The binder covers a patch of the HTH-type transcriptional regulator IscR, from Planctomycetota, that runs from a helical face across a short strand to a glycine-rich loop. Small side chains make up one end of this surface, and positively charged arginines stand out toward the other.

Target sequence: MFSQTVEYALRAMVQLAADSSGAATTKDIAAKAKVPSAYLAKVLQSMRRGGLIHSRRGVGGGVTLAKPAAKITLLDVIDAVEPLKRTPGKKVPAAAQLQKAMDTAVDQLRSKFASESLADMLPKGKTVKAAARGPAAKRPVAKKR

Starting minibinder, 63 residues: GPRLSRAEEVRRLMASIPDYEPPNDPEDQQEDFELAMETLEGPYSEEEIDELLEEERRARAAQ

Folding the sequences together gives this model.
């Protein structure tokens, strides 16, 4: 039901929250969340503009959560990319009950996503802190024959 | 020749971003470009990023 960009945004942000430092390179996010790089660029641009991430330049850089994962709701991520809005439309008598039903469903979705944080999406027992930590998480090790 | 400068390659990659609408604020434009460089082609050193940004500014001014 969501756009592809919203789905990729949620995947990317949950993956970033799962990193123990709340930091990751953009390449690691793309690989682990299985988000195409062009969509990830769009997502990260939206998250930065929405105040949900910081980015660091250069080798050893990447992105970090701008707030603790427990304080970023799924709705925050959705609204930064593509808000779930009621469409104020022309009201015709035959469509009034349908419009009300659709508005109610949107409100329910917004309430559900506002009640869940990125931290809630992580395996039990993990604690994530937003902060500048030392070097990013594990370096990938590739063996080539 | 068919070779592009690295800034031109990043501009082509910006065009591949789905439904991209450049912001009006130049600082936001610069940060969008930096994120595209890192995400689509990186990693780049800080010096390389600065060079690419300067090349992009010069290319825009020449248009």
């Amino acid at each position: 039901m969501f756009s592809q960009t919203v789905e990729y945004a949620l995947r990317a942000m949950v993956q970033l929250a799962a990193d123990s430092s709340g930091a990751a390179t953009t390449k690691d996010i793309a690989a682990k969340a299985k988000v195409p790089s062009a969509y990830l660029a769009k997502v990260l641009q939206s998250m930065r503009r929405g105040g949900l991430i910081h980015s660091r330049r250069g080798v050893g850089g990447g992105v970090t959560l701008a707030k603790p994962a427990a304080k970023i709701t799924l709705l925050d991520v959705i609204d930064a990319v593509e808000p779930l809005k009621r469409t104020p439309g022309k009201k015709v008598p035959a469509a009034a009950q349908l419009q009300k039903a659709m508005d109610t469903a949107v409100d329910q979705l917004r309430s559900k996503f506002a009640s869940e944080s990125l931290a809630d999406m992580l395996p039990k027992g993990k604690t994530v802190k937003a902060a500048a930590r030392g070097p990013a998480a594990k370096r990938p090790v590739a063996k080539k024959r | 020749g068919p070779r592009l400068s690295r800034a031109e390659e990043v501009r082509r990659l910006m065009a591949s971003i789905p439904d991209y609408e450049p912001p009006n604020d130049p600082e936001d434009q610069q940060e969008d470009f930096e994120l595209a460089m890192e995400t689509l082609e990186g990693p780049y050193s800080e010096e390389e990023i600065d060079e690419l940004l300067e090349e992009e500014r010069r290319a825009r001014a020449a248009q």

At the outset, the binder's second helix lies across target A41, Q45 and R48, while its third helix meets target R57. All structures and binding effects here are computed, and none has been tested by experiment. Each variant is built from and compared with the reference, the best design so far.

## Variant 1: two loop residues

What does Y20L/L40K do to the starting design?

Prediction: Predicted affinity falls sharply. In the reference, binder Y20 rests against target Q45, and binder L40 covers target S37, A38 and A41. The variant cannot be placed reliably on the target. Lysine's charge may suit those alanines poorly, but either mutation could be responsible.

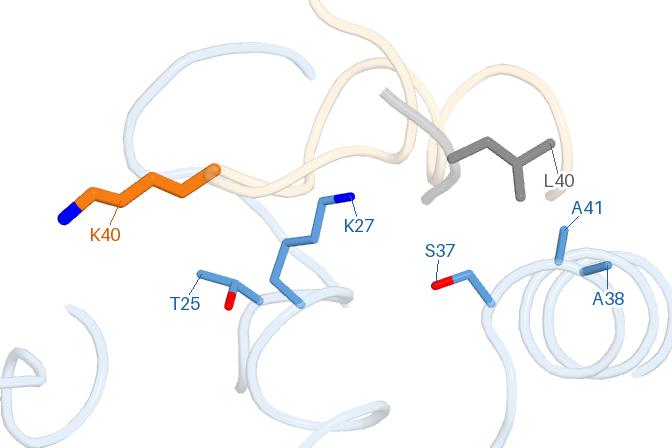
L40K, overlaid on the earlier pose, with the old side chain gray, the new one orange and target T25, K27, S37, A38 and A41 blue. Dashes in these pictures mark polar contacts in a single prediction; the text counts only contacts that most of the models share.

## Variant 2: a shorter branch

How does L40V fare alone?

Prediction: Predicted affinity decreases. Valine keeps the binder's position 40 nonpolar but may lack the reach to cover target A38 and A41. That is an inference, since the modeled complex is uncertain.

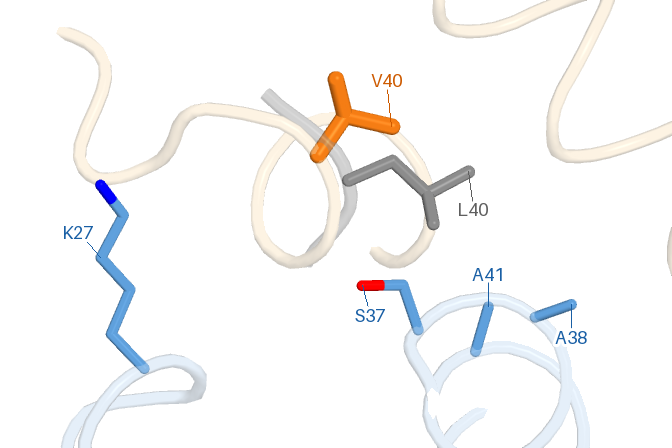
L40V beside target K27, S37, A38 and A41.

## Variant 3: alanine with valine

What about the combination S16A/L40V?

Prediction: Again, predicted affinity falls. Binder S16 only grazes target A38 in the reference, and the new contacts are unresolved. The result resembles L40V alone, with no sign that alanine compensates.

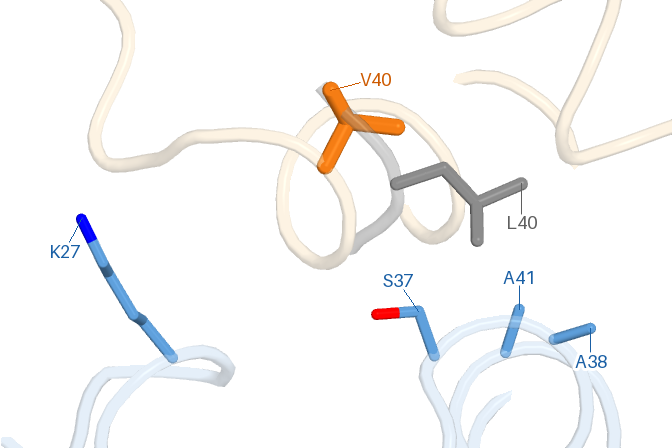
L40V in the double variant, with target S37, A38 and A41.

## Variant 4: two tyrosines

What happens when L40Y/L53Y replaces two leucines with rings?

Prediction: The pair lowers predicted affinity. Binder L53 originally just brushes target R57, and neither tyrosine can be located with confidence. A ring may crowd the space that binder L40 fills, though its effect is not isolated.

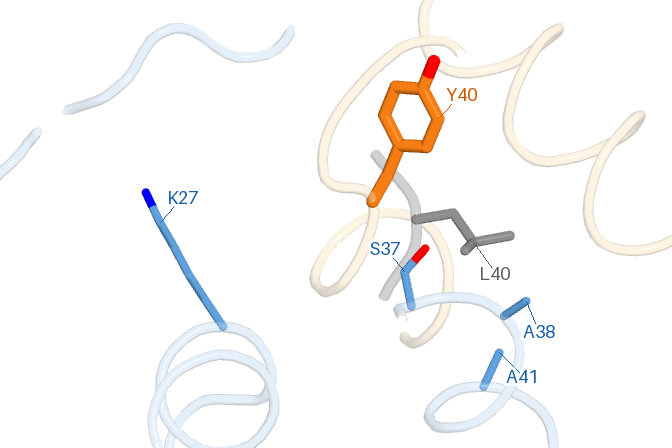
L40Y near target K27, S37, A38 and A41.

## Variant 5: acid to leucine

How does the second helix take D32L?

Prediction: Predicted affinity decreases. Binder D32 forms a salt bridge with target R49 and a backbone hydrogen bond to target Q45. The variant has no dependable bound structure, but leucine cannot pair with arginine's charge, a plausible reason for the decline.

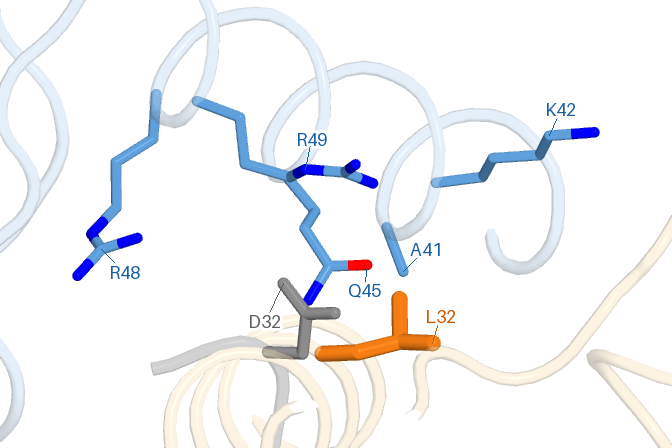
D32L with target Q45, R48 and R49.

## Variant 6: replacing two acids

Which way does D19Y/E46R move the design?

Prediction: Predicted affinity goes down. In the reference, binder D19 sits at the edge of target K42, and binder E46 lies against target R57. Removing acids and adding arginine near these positive residues probably worsens the charge match, although the new arrangement is uncertain.

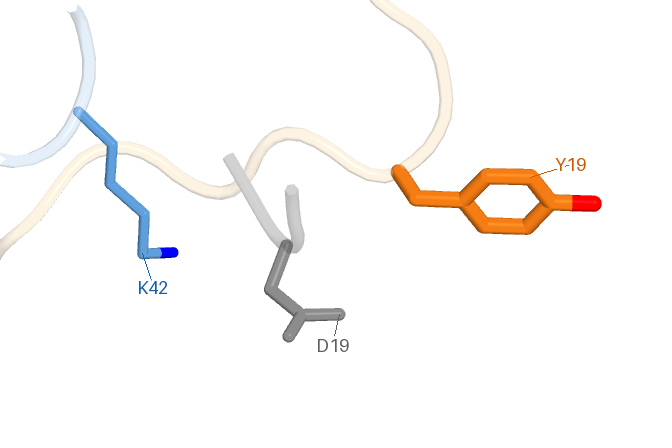
D19Y, overlaid on the earlier pose, beside target K42.

## Variant 7: two polar replacements

What follows from P18T/L35K?

Prediction: Predicted affinity drops steeply. Binder P18 normally touches target A38 and Y39, its backbone hydrogen-bonding to target K42, while binder L35 nestles among target L44, Q45 and R48. Polar replacements could disturb both sites, and no reliable complex emerges to tell them apart.

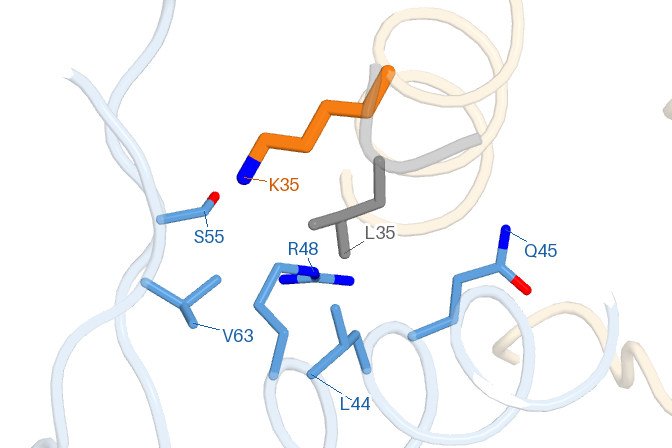
L35K, overlaid on the earlier pose, among target L44, Q45 and R48.

## Variant 8: removing a side chain

What does L35G do by itself?

Prediction: There is a large decrease in predicted affinity. Glycine has no side chain to set against target L44, Q45 and R48, and it tends to loosen helices. Either effect could explain why the binder's placement becomes uncertain.

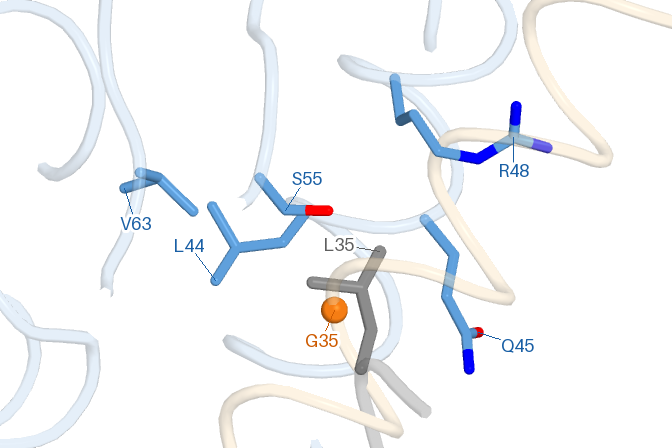
L35G with target L44, Q45, R48, S55 and V63.

## Variant 9: a longer polar residue

How does S16Q in the first helix compare?

Prediction: Predicted affinity rises, and S16Q joins the reference. Glutamine makes only glancing contact with target A38, as serine does, so the contacts do not explain the gain.

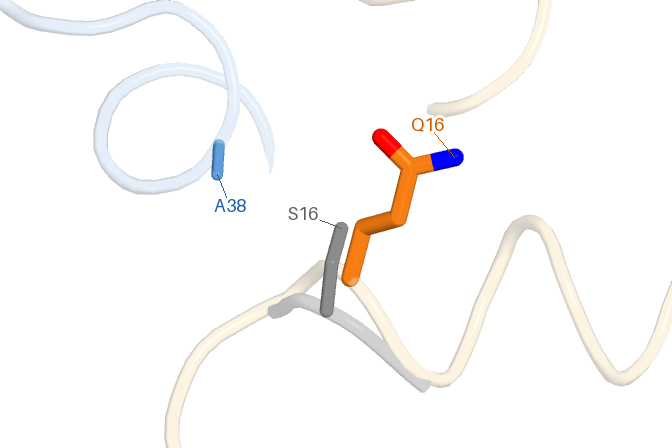
S16Q next to target A38.

## Variant 10: away from the interface

What is the effect of R3K/Q30L?

Prediction: Predicted affinity increases, and both mutations carry forward. Neither binder position touches the target consistently, before or after. Leucine might stabilize the second helix, but the contacts offer no explanation and the two mutations are not tested apart.

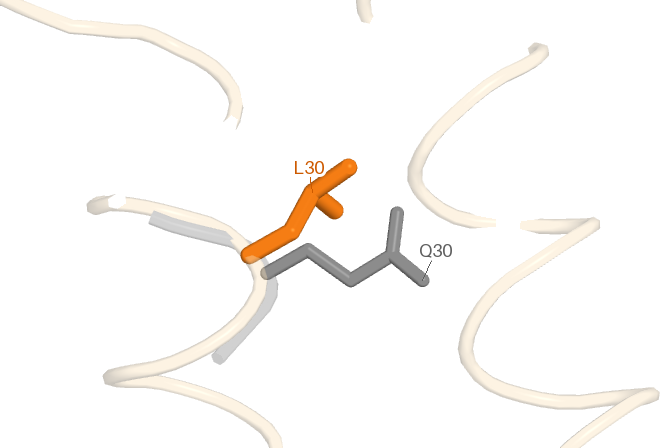
Q30L, with no target residue near enough to show.

## Variant 11: leucine and tyrosine

Where does E38L/I49Y leave the design?

Prediction: Predicted affinity is about unchanged, so the reference stays. Binder E38, by now only skimming target T26, G58 and G61, becomes a leucine that contacts G61 and hydrogen-bonds through its backbone to T26. Binder Y49 meets target R57 much as isoleucine does. Other shifts may cancel: binder L13 gains target S37 and A38, for example, while binder T39 loses target T26.

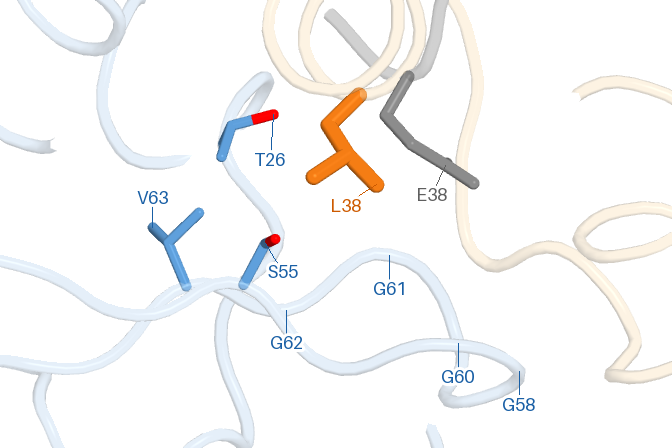
E38L near target T26, S55, G58 and G61.

## Variant 12: around the third helix's start

What comes of G42I/E46R?

Prediction: Predicted affinity falls substantially. Binder position 42 loses its faint contact with target K27. Binder R46 puts a positive charge close to target R57, whose salt bridge with binder D50 disappears. Repulsion fits both variants containing E46R, though replacing a flexible loop glycine may also cost something.

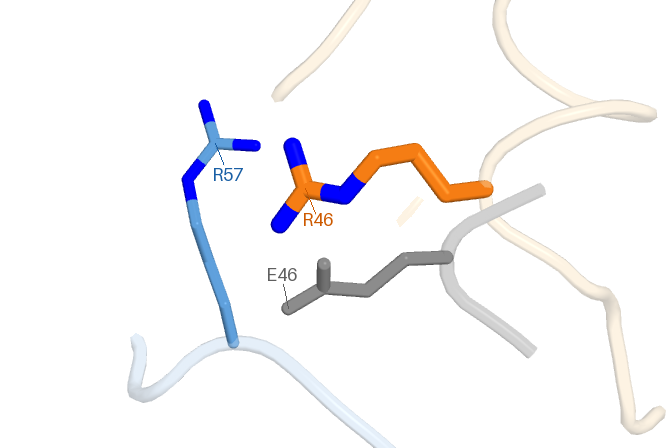
E46R beside target R57, with the old binder overlaid on the new pose.

## Variant 13: neighbors in the second helix

How do the adjacent mutations E38M/T39V fare?

Prediction: They raise predicted affinity and enter the reference. Where glutamate makes only marginal contacts, binder M38 lies against target S55 and G62 and forms a backbone hydrogen bond to target T26. Binder V39 keeps threonine's partners, target T26, S37, L40 and A41. Meanwhile, binder L13 takes over target S37 and A38 from binder L40. Nonpolar side chains may fit this uncharged patch better, but the credit belongs to the pair.

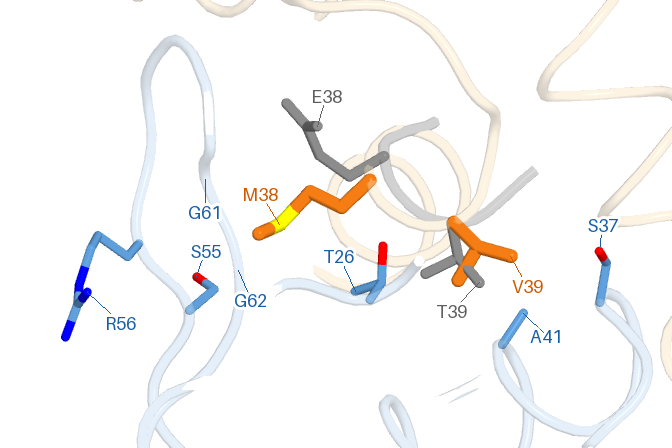
E38M/T39V with target T26, S37, A41, S55 and G62.

## Variant 14: at the rim

What does Y20H/L53M change?

Prediction: Predicted affinity decreases. Binder positions 20 and 53 remain in light contact with target Q45 and R57, respectively, and binder P43 gains a contact with target G60. None of this accounts for the loss.

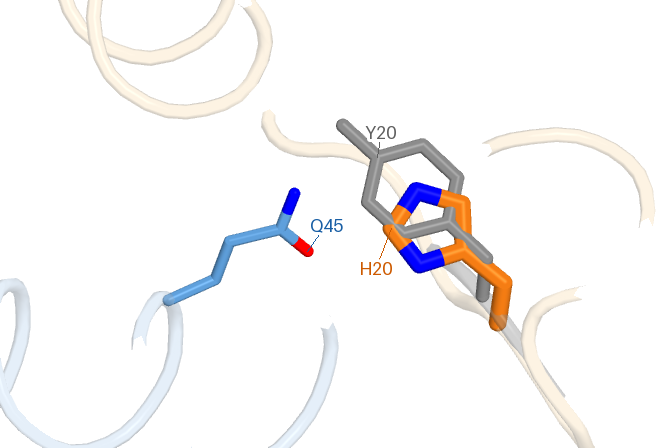
Y20H beside target Q45.

## Variant 15: proline and phenylalanine

What happens with D32P/L35F?

Prediction: A steep fall in predicted affinity follows. Proline removes the binder acid that pairs with target R49 and may distort the helix, while phenylalanine may be too bulky for leucine's site beside target L44, Q45 and R48. With no trustworthy bound model, both remain inferences.

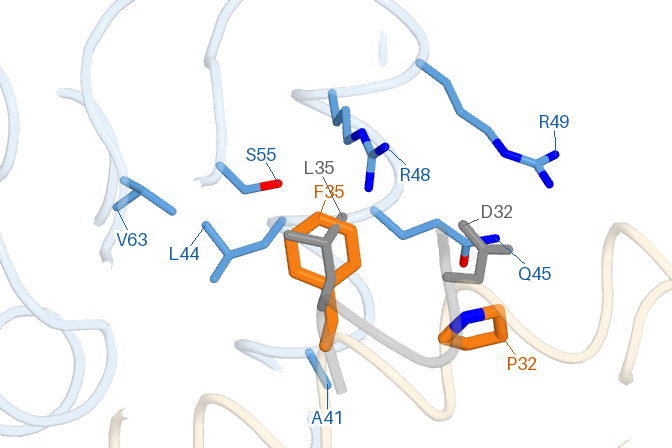
D32P/L35F with target L44, Q45, R48 and R49.

## Variant 16: larger side chains

How does the design respond to E31W/A36L?

Prediction: Predicted affinity decreases sharply. Tryptophan cannot reproduce the salt bridge from binder E31 to target R48. Leucine also adds bulk where binder A36 lightly meets target A41 and Q45. Either could disrupt the fit, and the resulting contacts are unclear.

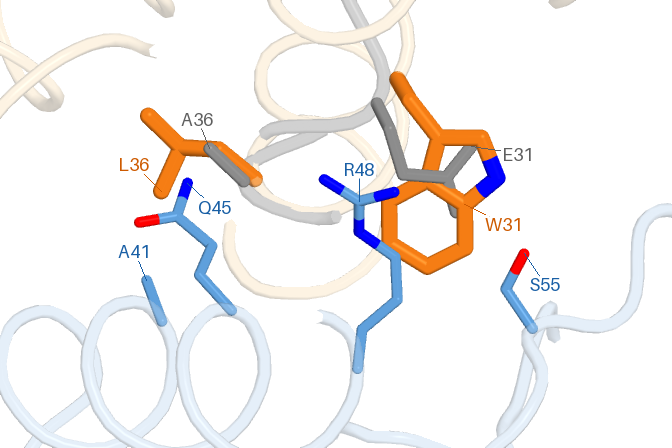
E31W/A36L near target A41, Q45, R48 and S55.

## Variant 17: along the third helix

What does I49Y/L52A bring?

Prediction: Predicted affinity rises, making this the reference. Binder Y49 keeps isoleucine's contact with target R57 and extends to target G58, while binder E46 gains a salt bridge to R57. Binder position 52 has no lasting target contact either way. Aromatic rings suit arginine's flat charged group, but I49Y brings no net gain alongside E38L, so the surroundings or L52A may matter.

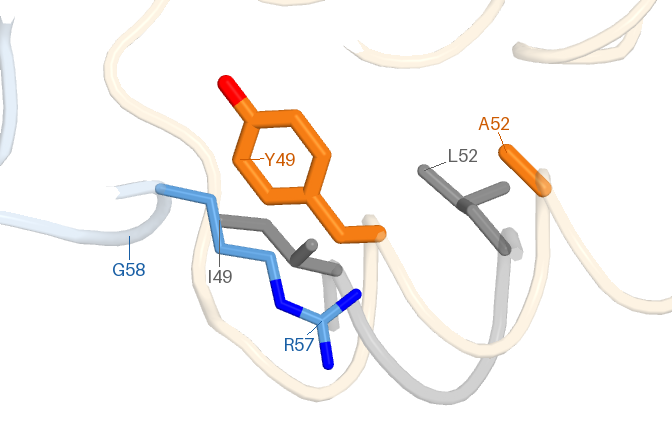
I49Y/L52A with target R57 and G58.

## Variant 18: one ring in, one out

What is the result of E31F/Y44R?

Prediction: Predicted affinity falls. Binder F31 still leans on target R48 but has no salt bridge. Binder R44 loses the backbone-to-backbone hydrogen bond that tyrosine makes with target V59, and binder Y49 slips off target G58. Any of these losses may contribute.

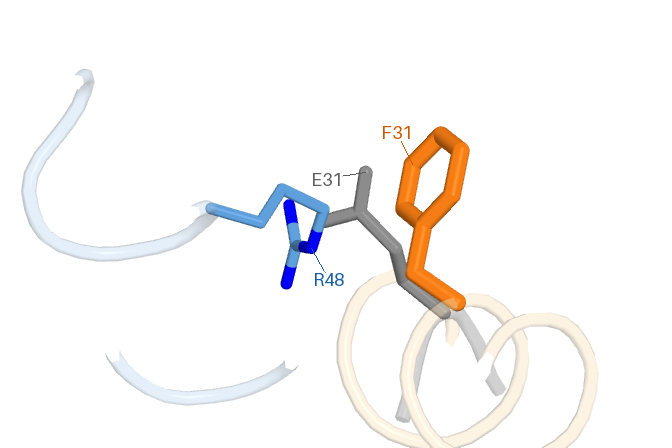
E31F against target R48.

## Variant 19: glycine and glutamine

How does Q16G/S45Q compare with the reference?

Prediction: Predicted affinity decreases greatly. Binder position 16 still grazes target A38, but binder position 45 loses its light touch on target G58 and V59. Nearby, the binder gives up Y44's hydrogen bond to target V59, E46's salt bridge to target R57 and Y49's contact with target G58. Serine may help organize the start of the third helix, although glycine could also weaken the first.

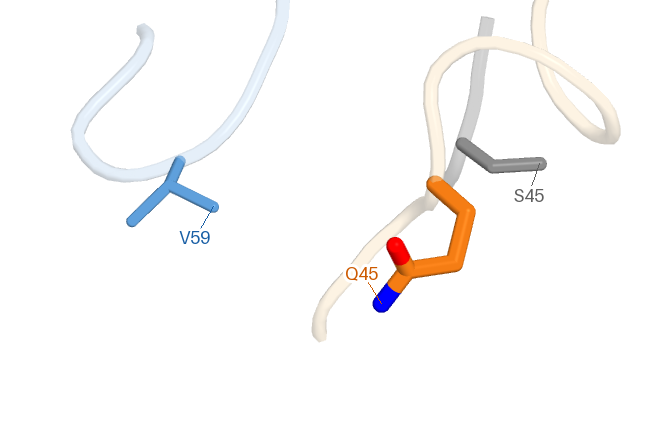
S45Q beside target V59.

## What the predictions favor

The best design is variant 17, carrying R3K/S16Q/Q30L/E38M/T39V/I49Y/L52A. Its predicted affinity is far above that of the start, and its interface is modeled with confidence.

Final sequence: GPKLSRAEEVRRLMAQIPDYEPPNDPEDQLEDFELAMMVLEGPYSEEEYDEALEEERRARAAQ

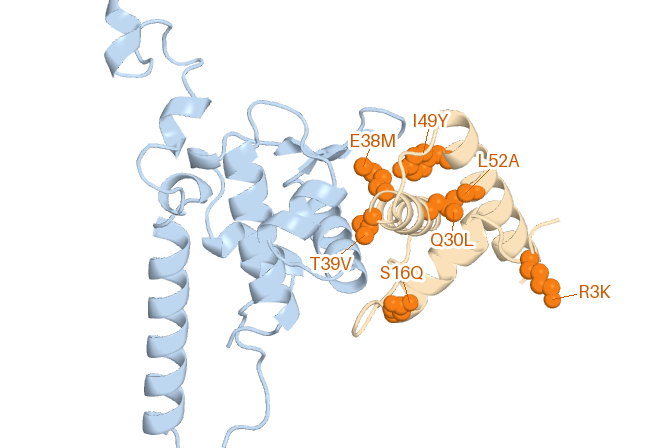
The whole final complex, with the target pale blue, the binder pale orange and side chains that differ from the start as orange spheres.

On and beside the target's helical face, the predictions favor nonpolar side chains of moderate size. Binder L13, I17, P18 and V39 cover the stretch from target S37 to K42, binder L35 sits against target Q45 and R48, and binder M38 reaches target T26, S55 and G62. Leucine is preferred at binder positions 35 and 40, where single mutations each lower predicted affinity, although position 40 is probed only before its contacts shift.

Around the target's arginines, they favor acids: binder E31 for target R48, binder D32 for target R49, and binder E34, E46 and D50 for target R57. Binder Y49 adds a ring against target R57 and G58, while binder P43 and the backbone of Y44 hold target V59.

The changes to avoid, judging partly from paired mutations, are removing those acids, placing positive charge near target R57, putting glycine or proline in the middle of the second helix, and disturbing the binder loop around Y44 and S45.